An antibody Fv against a Cupriavidus surface protein

The binder covers a patch where a helix, bearing charged side chains and exposed leucines, lies beside several strands and their connecting loops. The target is an RT0821/Lpp0805 family surface protein from Cupriavidus, possibly a single domain of it. All structures and outcomes here come from computer prediction rather than experiment.

Target: MNKAEKDELLRAINTLLDNGKDRTAAPWNYPAKGSRKEIKGTLTPLKTKTDQGQSCRQLNVRLQRAQQSGNWTGWFCKQSDGRWLSRSVSRD

Starting Fv: VH: EVKLQQSGAELARPGTSVKLSCKASGYTFTDYYMQWIKQRPGQGLEWIGAVDPENGYTRFSQKFKGKATLTADKSSSTAYMQLSSLSSEDSAVYFCARVLPYDDDSFDYAFAYWGQGTSVTVSA VL: DIVMTQSQKFMSTSIGDRVSITCKASQNFLVYVAWYQQKPGQSPKLLIYSDDDRYTGVPDRFIGSESGTDFTLTISNMQSEDLADYFCQQTGSEIPAFGAGTKLELK

Structure prediction before any mutation:
């Protein structure tokens, strides 16, 4: 993914983590531009918990562009400035 | 102009503690985490942790939990790091740092502003 | 957590050369990289953030680029003042990770 694609995905992730329900898939797409084909994706919050005093959410991301696909799962924790940053989250 | 002014060099004996300071000016102190970084001579940079001056919440690298204590004083715009149970492994230069200005279009938290560093030497 | 690997600890170069320093991230999902220059006895200076954006006051000869998990700092037309240590850093997550550093030396 190029920088513009990463920035738009992170913007969508931050909005979803603020507003989306656990185990509810949300579509995300990035349109084709020039020679770059469309990205189709699904963003799914999985779990929500408090860790080290922060609200943290586990997110699954599935992306596809042409024949290439990716599947990622990880945690994001809400910072004091309101943005979500990825980090590891301890199990209770 | 953002400025981070650190306290002077420390010479300490093993098993003791030191407290380092980082005075901030040129911005609203409570708007940004204060970051702390360790550098041993001839070695790379290691992130220690950060403190939120607004509420005192801290985050640490796993390696430094129990070694470092981070605090902040709003009234003096000064962040502190205390290093406990000093050993020769703690001999290093310690930096405070702050991220780039927040921007609605950026998700990059690179460290744009650095203090001058405080040398800590632990010797018997 | 993301690990940043700078495989070359030292690089020999000459004034005027094009020099490329590499940093490899342990994963390829939502990694942003910053580059720092550090001279002896000084604090690090931010050169590049968001993979390829030059920080204020950084000369145009410093060029950041990325390809997958490989991140590169290129110095076109190397100058004597560019002899320093260079560190990459992952900056897209709450826990920053630094590479071990690459020292540029005169040949």
């Amino acid at each position: 993914m190029n920088k513009a694609e990463k920035d738009e995905l992170l913007r969508a992730i931050n909005t979803l983590l603020d507003n989306g329900k656990d185990r509810t898939a949300a579509p995300w797409n990035y349109p084709a531009k020039g020679s770059r084909k469309e990205i189709k994706g699904t963003l799914t919050p999985l779990k929500t918990k408090t860790d080290q005093g922060q609200s943290c959410r586990q997110l699954n991301v599935r992306l596809q562009r042409a024949q290439q696909s990716g599947n990622w799962t990880g945690w994001f924790c809400k910072q004091s400035d309101g943005r979500w940053l990825s980090r590891s989250v301890s199990r209770d | 102009e953002v400025k981070l002014q650190q306290s002077g060099a420390e010479l300490a004996r093993p098993g003791t503690s030191v407290k380092l300071s980082c005075k901030a000016s040129g911005y609203t102190f409570t708007d940004y985490y204060m970051q702390w970084i360790k550098q041993r001579p001839g070695q790379g940079l290691e992130w220690i942790g950060a403190v939120d001056p607004e509420n005192g919440y801290t985050r640490f690298s796993q390696k430094f939990k129990g070694k470092a204590t981070l605090t902040a004083d709003k009234s003096s715009s000064t962040a502190y790091m205390q290093l406990s149970s000093l050993s020769s492994e703690d001999s290093a230069v310690y930096f405070c740092a702050r991220v780039l200005p927040y921007d609605d279009d950026s998700f990059d938290y690179a460290f744009a502003y650095w203090g001058q560093g405080t040398s800590v030497t632990v010797s018997a | 957590d993301i690990v940043m690997t700078q495989s070359q600890k030292f690089m020999s170069t000459s004034i005027g050369d094009r020099v490329s320093i590499t940093c490899k991230a342990s994963q390829n999902f939502l990694v942003y990289v910053a580059w720092y220059q550090q001279k002896p006895g000084q604090s690090p200076k931010l050169l590049i953030y968001s993979d390829d954006d030059r920080y204020t006051g950084v000369p145009d000869r410093f060029i950041g680029s990325e390809s997958g998990t490989d991140f590169t700092l290129t110095i076109s037309n190397m100058q004597s003042e560019d002899l320093a240590d260079y560190f990459c850093q992952q900056t897209g997550s709450e826990i920053p990770a630094f590479g071990a550093g690459t020292k540029l030396e005169l040949k």

Numbering runs sequentially along each chain. Binder residues are marked heavy or light, and unmarked residues belong to the target. The template is the best design so far, initially the starting Fv.

What does heavy N55R do at a CDR-H2 position with no stable target contact?

Prediction: The modelled interaction gets much stronger, and this becomes the template. The arginine makes no lasting contact either. Heavy R59 gains a hydrogen bond to Q79 and the light CDR-L1 packing adjusts, but the contacts do not explain so large a gain.

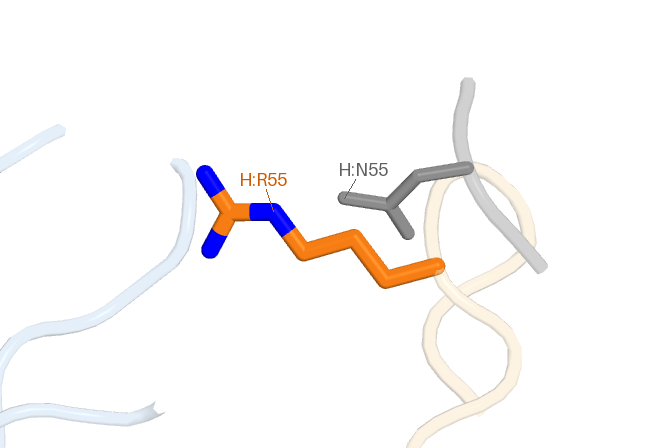
Heavy N55R, with no target residue near enough to draw; close-ups show old side chains gray, new ones orange and target residues blue. Dashes in these pictures mark polar contacts in a single prediction; a bond that most other predictions lack is treated as absent in the text.

In CDR-L2, light S50 grazes K3 and light D51 forms a salt bridge with K6. How does light S50W/D51Y fare?

Prediction: Computed binding goes down sharply. The tryptophan lies against K3, D7 and L10, and the tyrosine against K6, but the salt bridge and light V31's backbone bond to K6 disappear. Aromatic packing may be a poor substitute for polar pairing here.

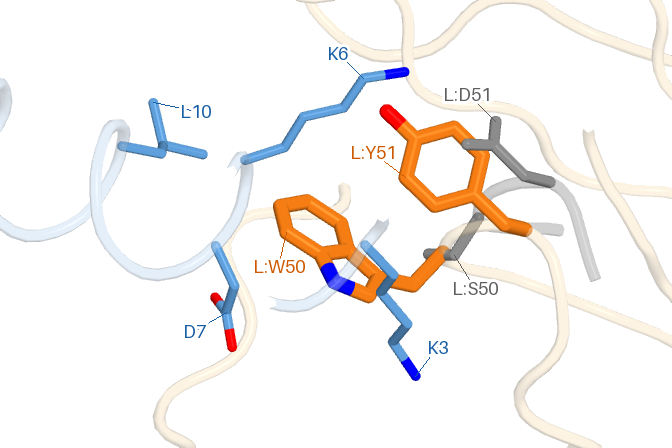
Light S50W/D51Y with target K3, K6, D7 and L10.

Light Y32 in CDR-L1 hydrogen-bonds to D7 and the helix backbone, while light D52 pairs with K3. What follows from light Y32L/D52Y?

Prediction: Predicted binding is greatly reduced, with no reliable pose. Neither replacement can keep the original polar interactions, and either could be responsible.

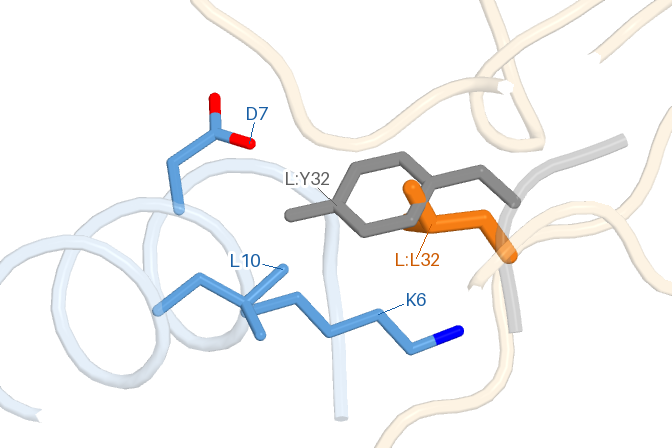
Light Y32L with target K6, D7 and L10.

Heavy L100 in CDR-H3 has no persistent contact, and light S50 only brushes K3. What about heavy L100K with light S50Q?

Prediction: The pair comes out ahead in the prediction and joins the template. The glutamine rests on K3 and hydrogen-bonds to D7, and heavy F107 now touches D7 too. The lysine finds no stable partner. The glutamine's reach may help, though the mutations are not tested separately.

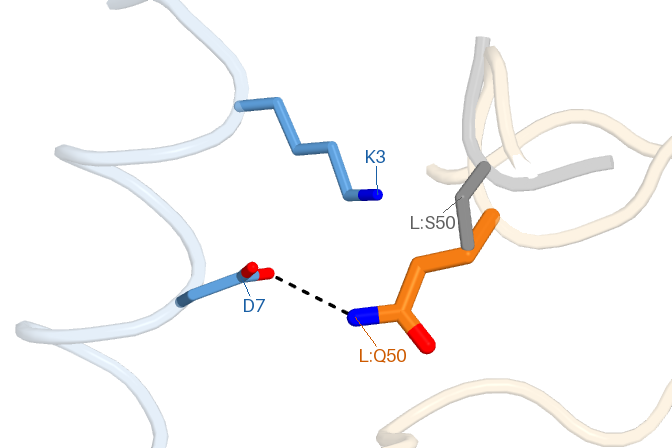
Light S50Q with target K3 and D7.

Heavy D103 in CDR-H3 bonds to R83 through its backbone. What is the effect of heavy D103S?

Prediction: Predicted binding is essentially unchanged, so the template stays. Serine keeps the backbone bond, suggesting that the acidic side chain adds little.

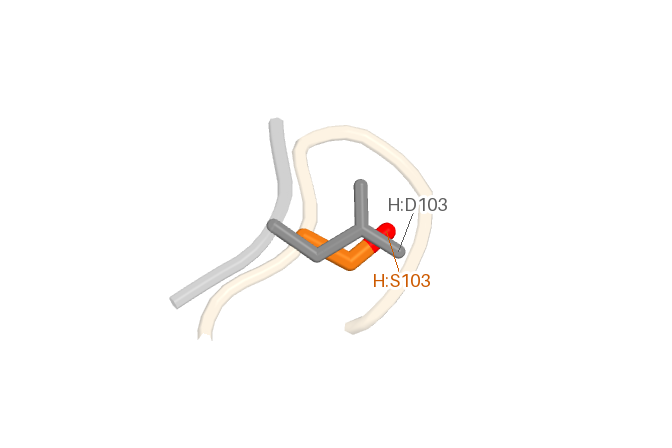
Heavy D103S, with no target residue close enough to draw.

Further along CDR-H3, heavy D105 skims R11 and R83, and heavy S106 has a backbone bond to R83. How does heavy D105Y/S106P compare?

Prediction: It is predicted to diminish binding greatly. The pose shifts: proline meets L10, F76, L85 and S86, tyrosine skims the helix, and heavy Y102 leaves S80 and D81. Proline's rigid backbone may reshape the loop, though the tyrosine could contribute.

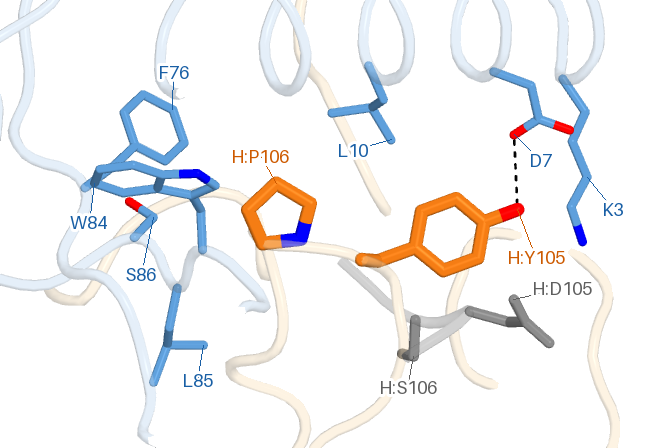
Heavy D105Y/S106P, the old binder overlaid on the new pose, with target residues including D7, L10, F76, L85 and S86.

Light E94 in CDR-L3 hydrogen-bonds to Q54 and Q79, forms a salt bridge with R87, and pairs backbones with S86. What does light E94Q do?

Prediction: Computed binding goes down. Glutamine keeps the backbone pairing and touches R87, but loses the salt bridge and side-chain hydrogen bonds. Since the shape is nearly the same, the carboxylate probably matters.

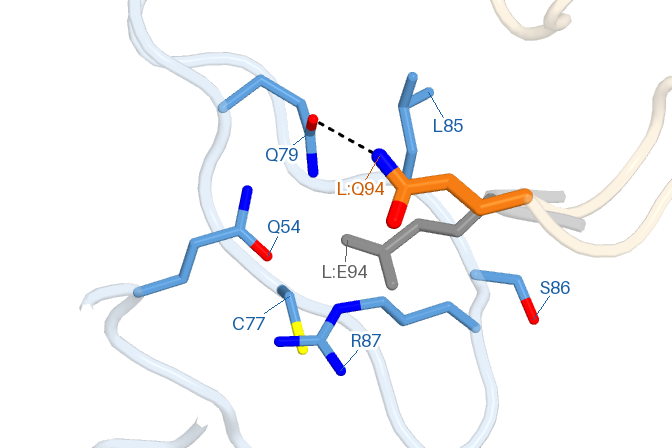
Light E94Q with target Q54, Q79, S86 and R87.

Heavy S106 bonds to R83 through its backbone, and light Q50 contacts K3 and D7. What happens with heavy S106D and light Q50N?

Prediction: Predicted binding holds about level, and neither is kept. Aspartate preserves the backbone bond. The shorter asparagine touches K3 but misses D7, and light D52 and D53 lose their salt bridges to K3. These contacts may be dispensable, unless the aspartate compensates.

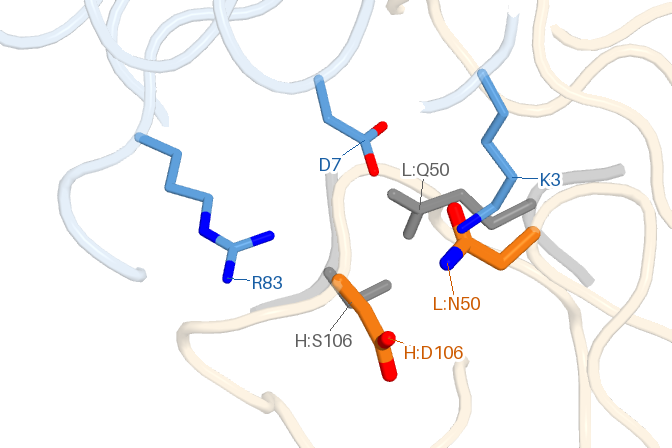
Heavy S106D and light Q50N with target K3, D7 and R83.

Heavy Y109 in CDR-H3 hydrogen-bonds to D81 and rests on L85, while light S93 in CDR-L3 touches S86. Where does heavy Y109F with light S93D land?

Prediction: It comes out behind in the prediction. Phenylalanine keeps L85 but loses D81, and aspartate bonds to S86 and S88. Heavy D103 and S106 lose their bonds to R83. The missing hydroxyl or the added charge could be the cost.

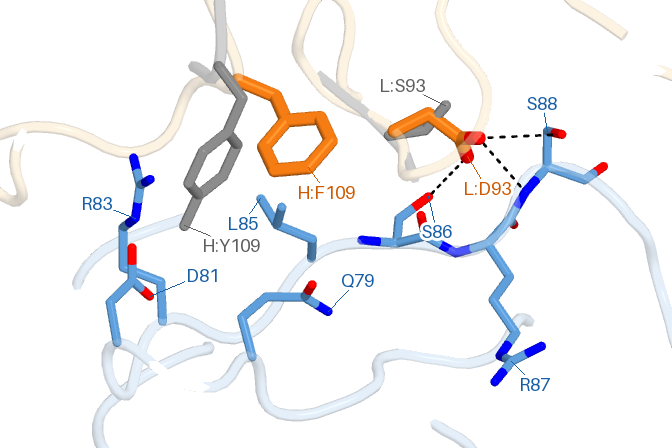
Heavy Y109F and light S93D with target D81, R83, L85, S86 and S88.

Heavy R59 in CDR-H2 hydrogen-bonds to Q79, and light D52 pairs with K3. What comes of heavy R59K with light D52Y?

Prediction: The modelled interaction gets much weaker. Lysine keeps the Q79 bond but sits near the similarly charged R87, and tyrosine touches K3 without a salt bridge. Both designs containing light D52Y fall far behind, hinting that a bulky ring fits poorly, although neither isolates it.

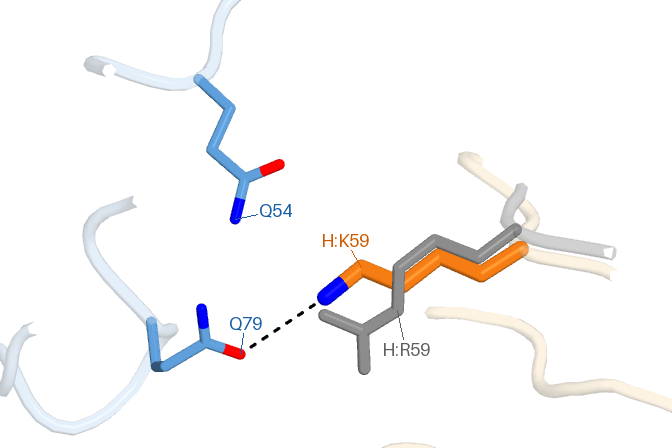
Heavy R59K with target Q54 and Q79.

Light Q27 in CDR-L1 just reaches V89, and light E94 engages Q54, Q79, S86 and R87. What does light Q27V/E94P bring?

Prediction: Computed binding drops steeply, and no dependable pose emerges. Proline lacks both the carboxylate and a backbone NH, making it the likelier cause, though the valine is not cleared.

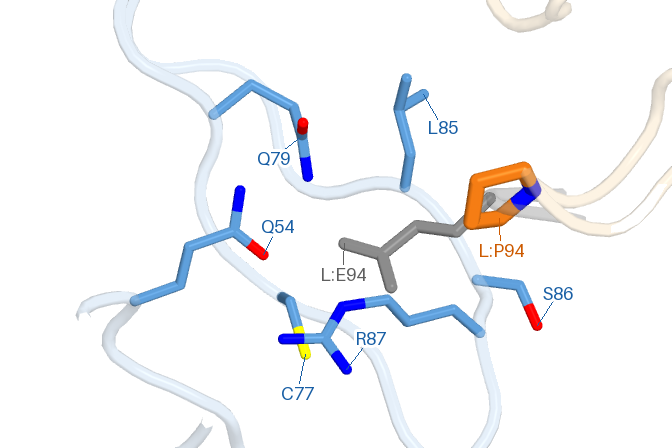
Light E94P with target Q54, Q79, S86 and R87.

Light Y32 lies on K6 and L10 and bonds to D7, while light D53 in CDR-L2 pairs with K3. How does light Y32R/D53N perform?

Prediction: Predicted binding is about the same, and the template stands. Arginine forms a salt bridge with D7 and touches L10, while asparagine hydrogen-bonds to K3. Unlike leucine, arginine shares tyrosine's ability to donate a bond to D7, which may explain the tolerance.

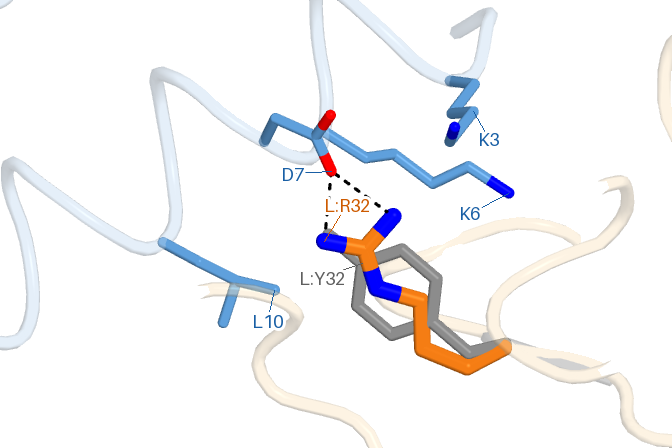
Light Y32R with target K3, K6, D7 and L10.

Heavy Y109 contacts D81 and L85, and light L30 in CDR-L1 nestles against L9, L10 and F76. What results from heavy Y109E with light L30G?

Prediction: The design comes out far behind in the prediction, without a trustworthy pose. Both mutations remove hydrophobic packing, and glutamate may also repel D81. Their shares cannot be separated.

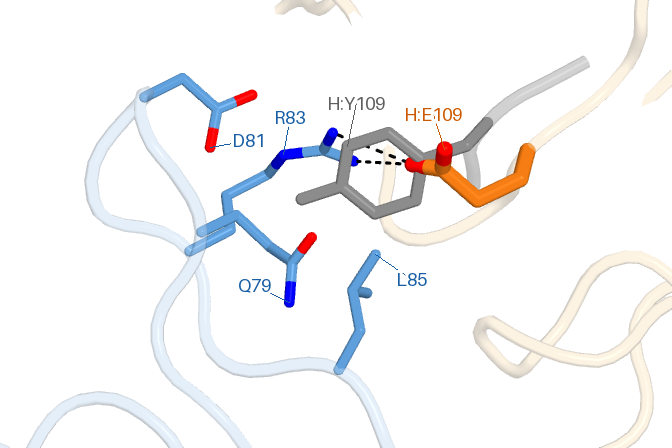
Heavy Y109E with target Q79, D81, R83 and L85.

Heavy Y102 in CDR-H3 bonds to S80 and lies on D81, and light S93 touches S86. What does heavy Y102S with light S93G do?

Prediction: The pair is predicted to boost binding and enters the template. Serine meets R83, while glycine grazes L85 and S86. Heavy Y32 and Y33 reach D81 and S80, and heavy K100 replaces heavy D103 and S106 as a backbone partner of R83. Heavy Y109 loses its D81 bond. Smaller residues may let the loops resettle, but neither mutation earns sole credit.

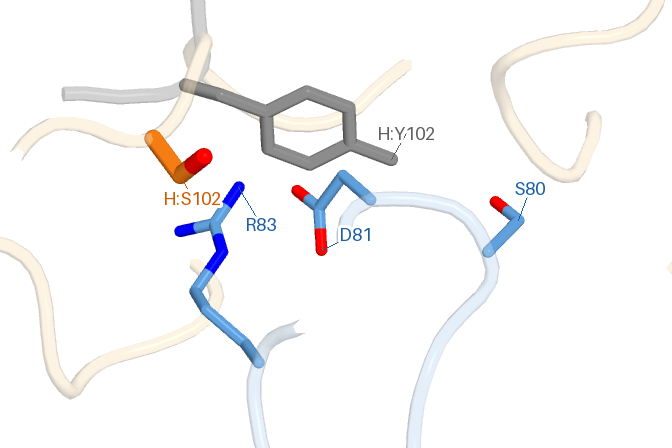
Heavy Y102S with target S80, D81 and R83.

Heavy T58 in CDR-H2 lightly touches Q52, and light D52 pairs with K3. What about heavy T58H with light D52E?

Prediction: Predicted binding barely moves, and neither is adopted. Histidine stays at the fringe of Q52, and glutamate touches K3 without the salt bridge, again suggesting that this bridge is optional.

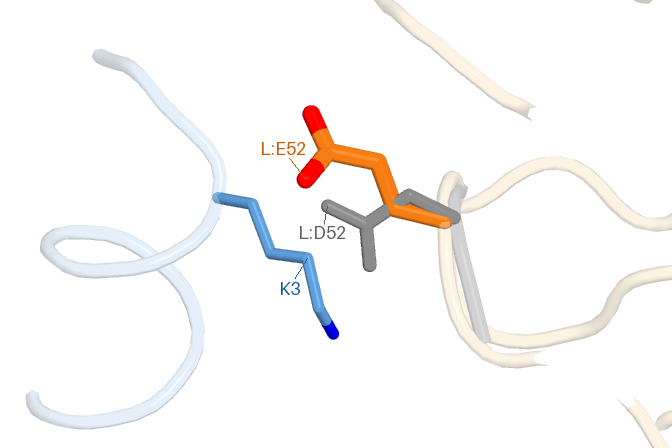
Light D52E with target K3.

The best design overall carries heavy N55R/L100K/Y102S and light S50Q/S93G. Its predicted binding is greatly improved over the start, and its interface is modelled with confidence.

Final Fv: VH: EVKLQQSGAELARPGTSVKLSCKASGYTFTDYYMQWIKQRPGQGLEWIGAVDPERGYTRFSQKFKGKATLTADKSSSTAYMQLSSLSSEDSAVYFCARVKPSDDDSFDYAFAYWGQGTSVTVSA VL: DIVMTQSQKFMSTSIGDRVSITCKASQNFLVYVAWYQQKPGQSPKLLIYQDDDRYTGVPDRFIGSESGTDFTLTISNMQSEDLADYFCQQTGGEIPAFGAGTKLELK

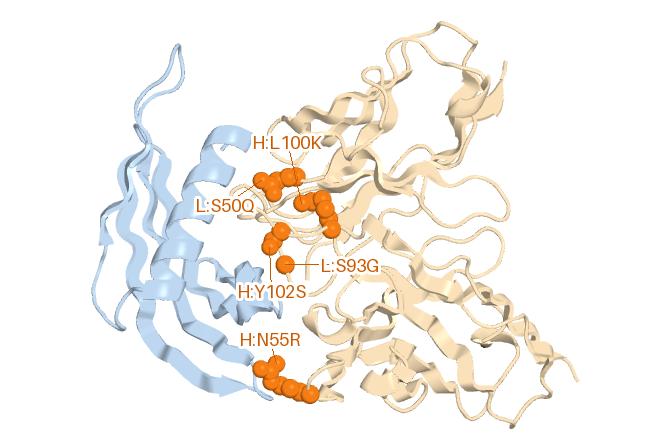
The final complex, target pale blue and binder pale orange, with side chains that differ from the start as orange spheres.

For this target, the predictions favor an acid at light 94 facing Q54, Q79 and R87, the best-isolated preference. Along the helix they favor a long hydrogen-bond donor at light 32 for D7, and acidic or polar residues at light 50 to 53 beside K3 and K6. Hydrophobic packing comes from light F29 on V61 and W72, light L30 on L10 and F76, heavy F107 on L10, and heavy Y109 on L85, although light F29 and heavy F107 are never varied.

The predictions also favor arginine at heavy 55, for unclear reasons, and small residues at heavy 102 and light 93 together, with CDR-H3 backbone bonds to R83. Judging from paired mutations, they disfavor aromatics at light 50 to 52, proline at heavy 106 or light 94, and stripping the hydrophobic side chains from light 30 and heavy 109.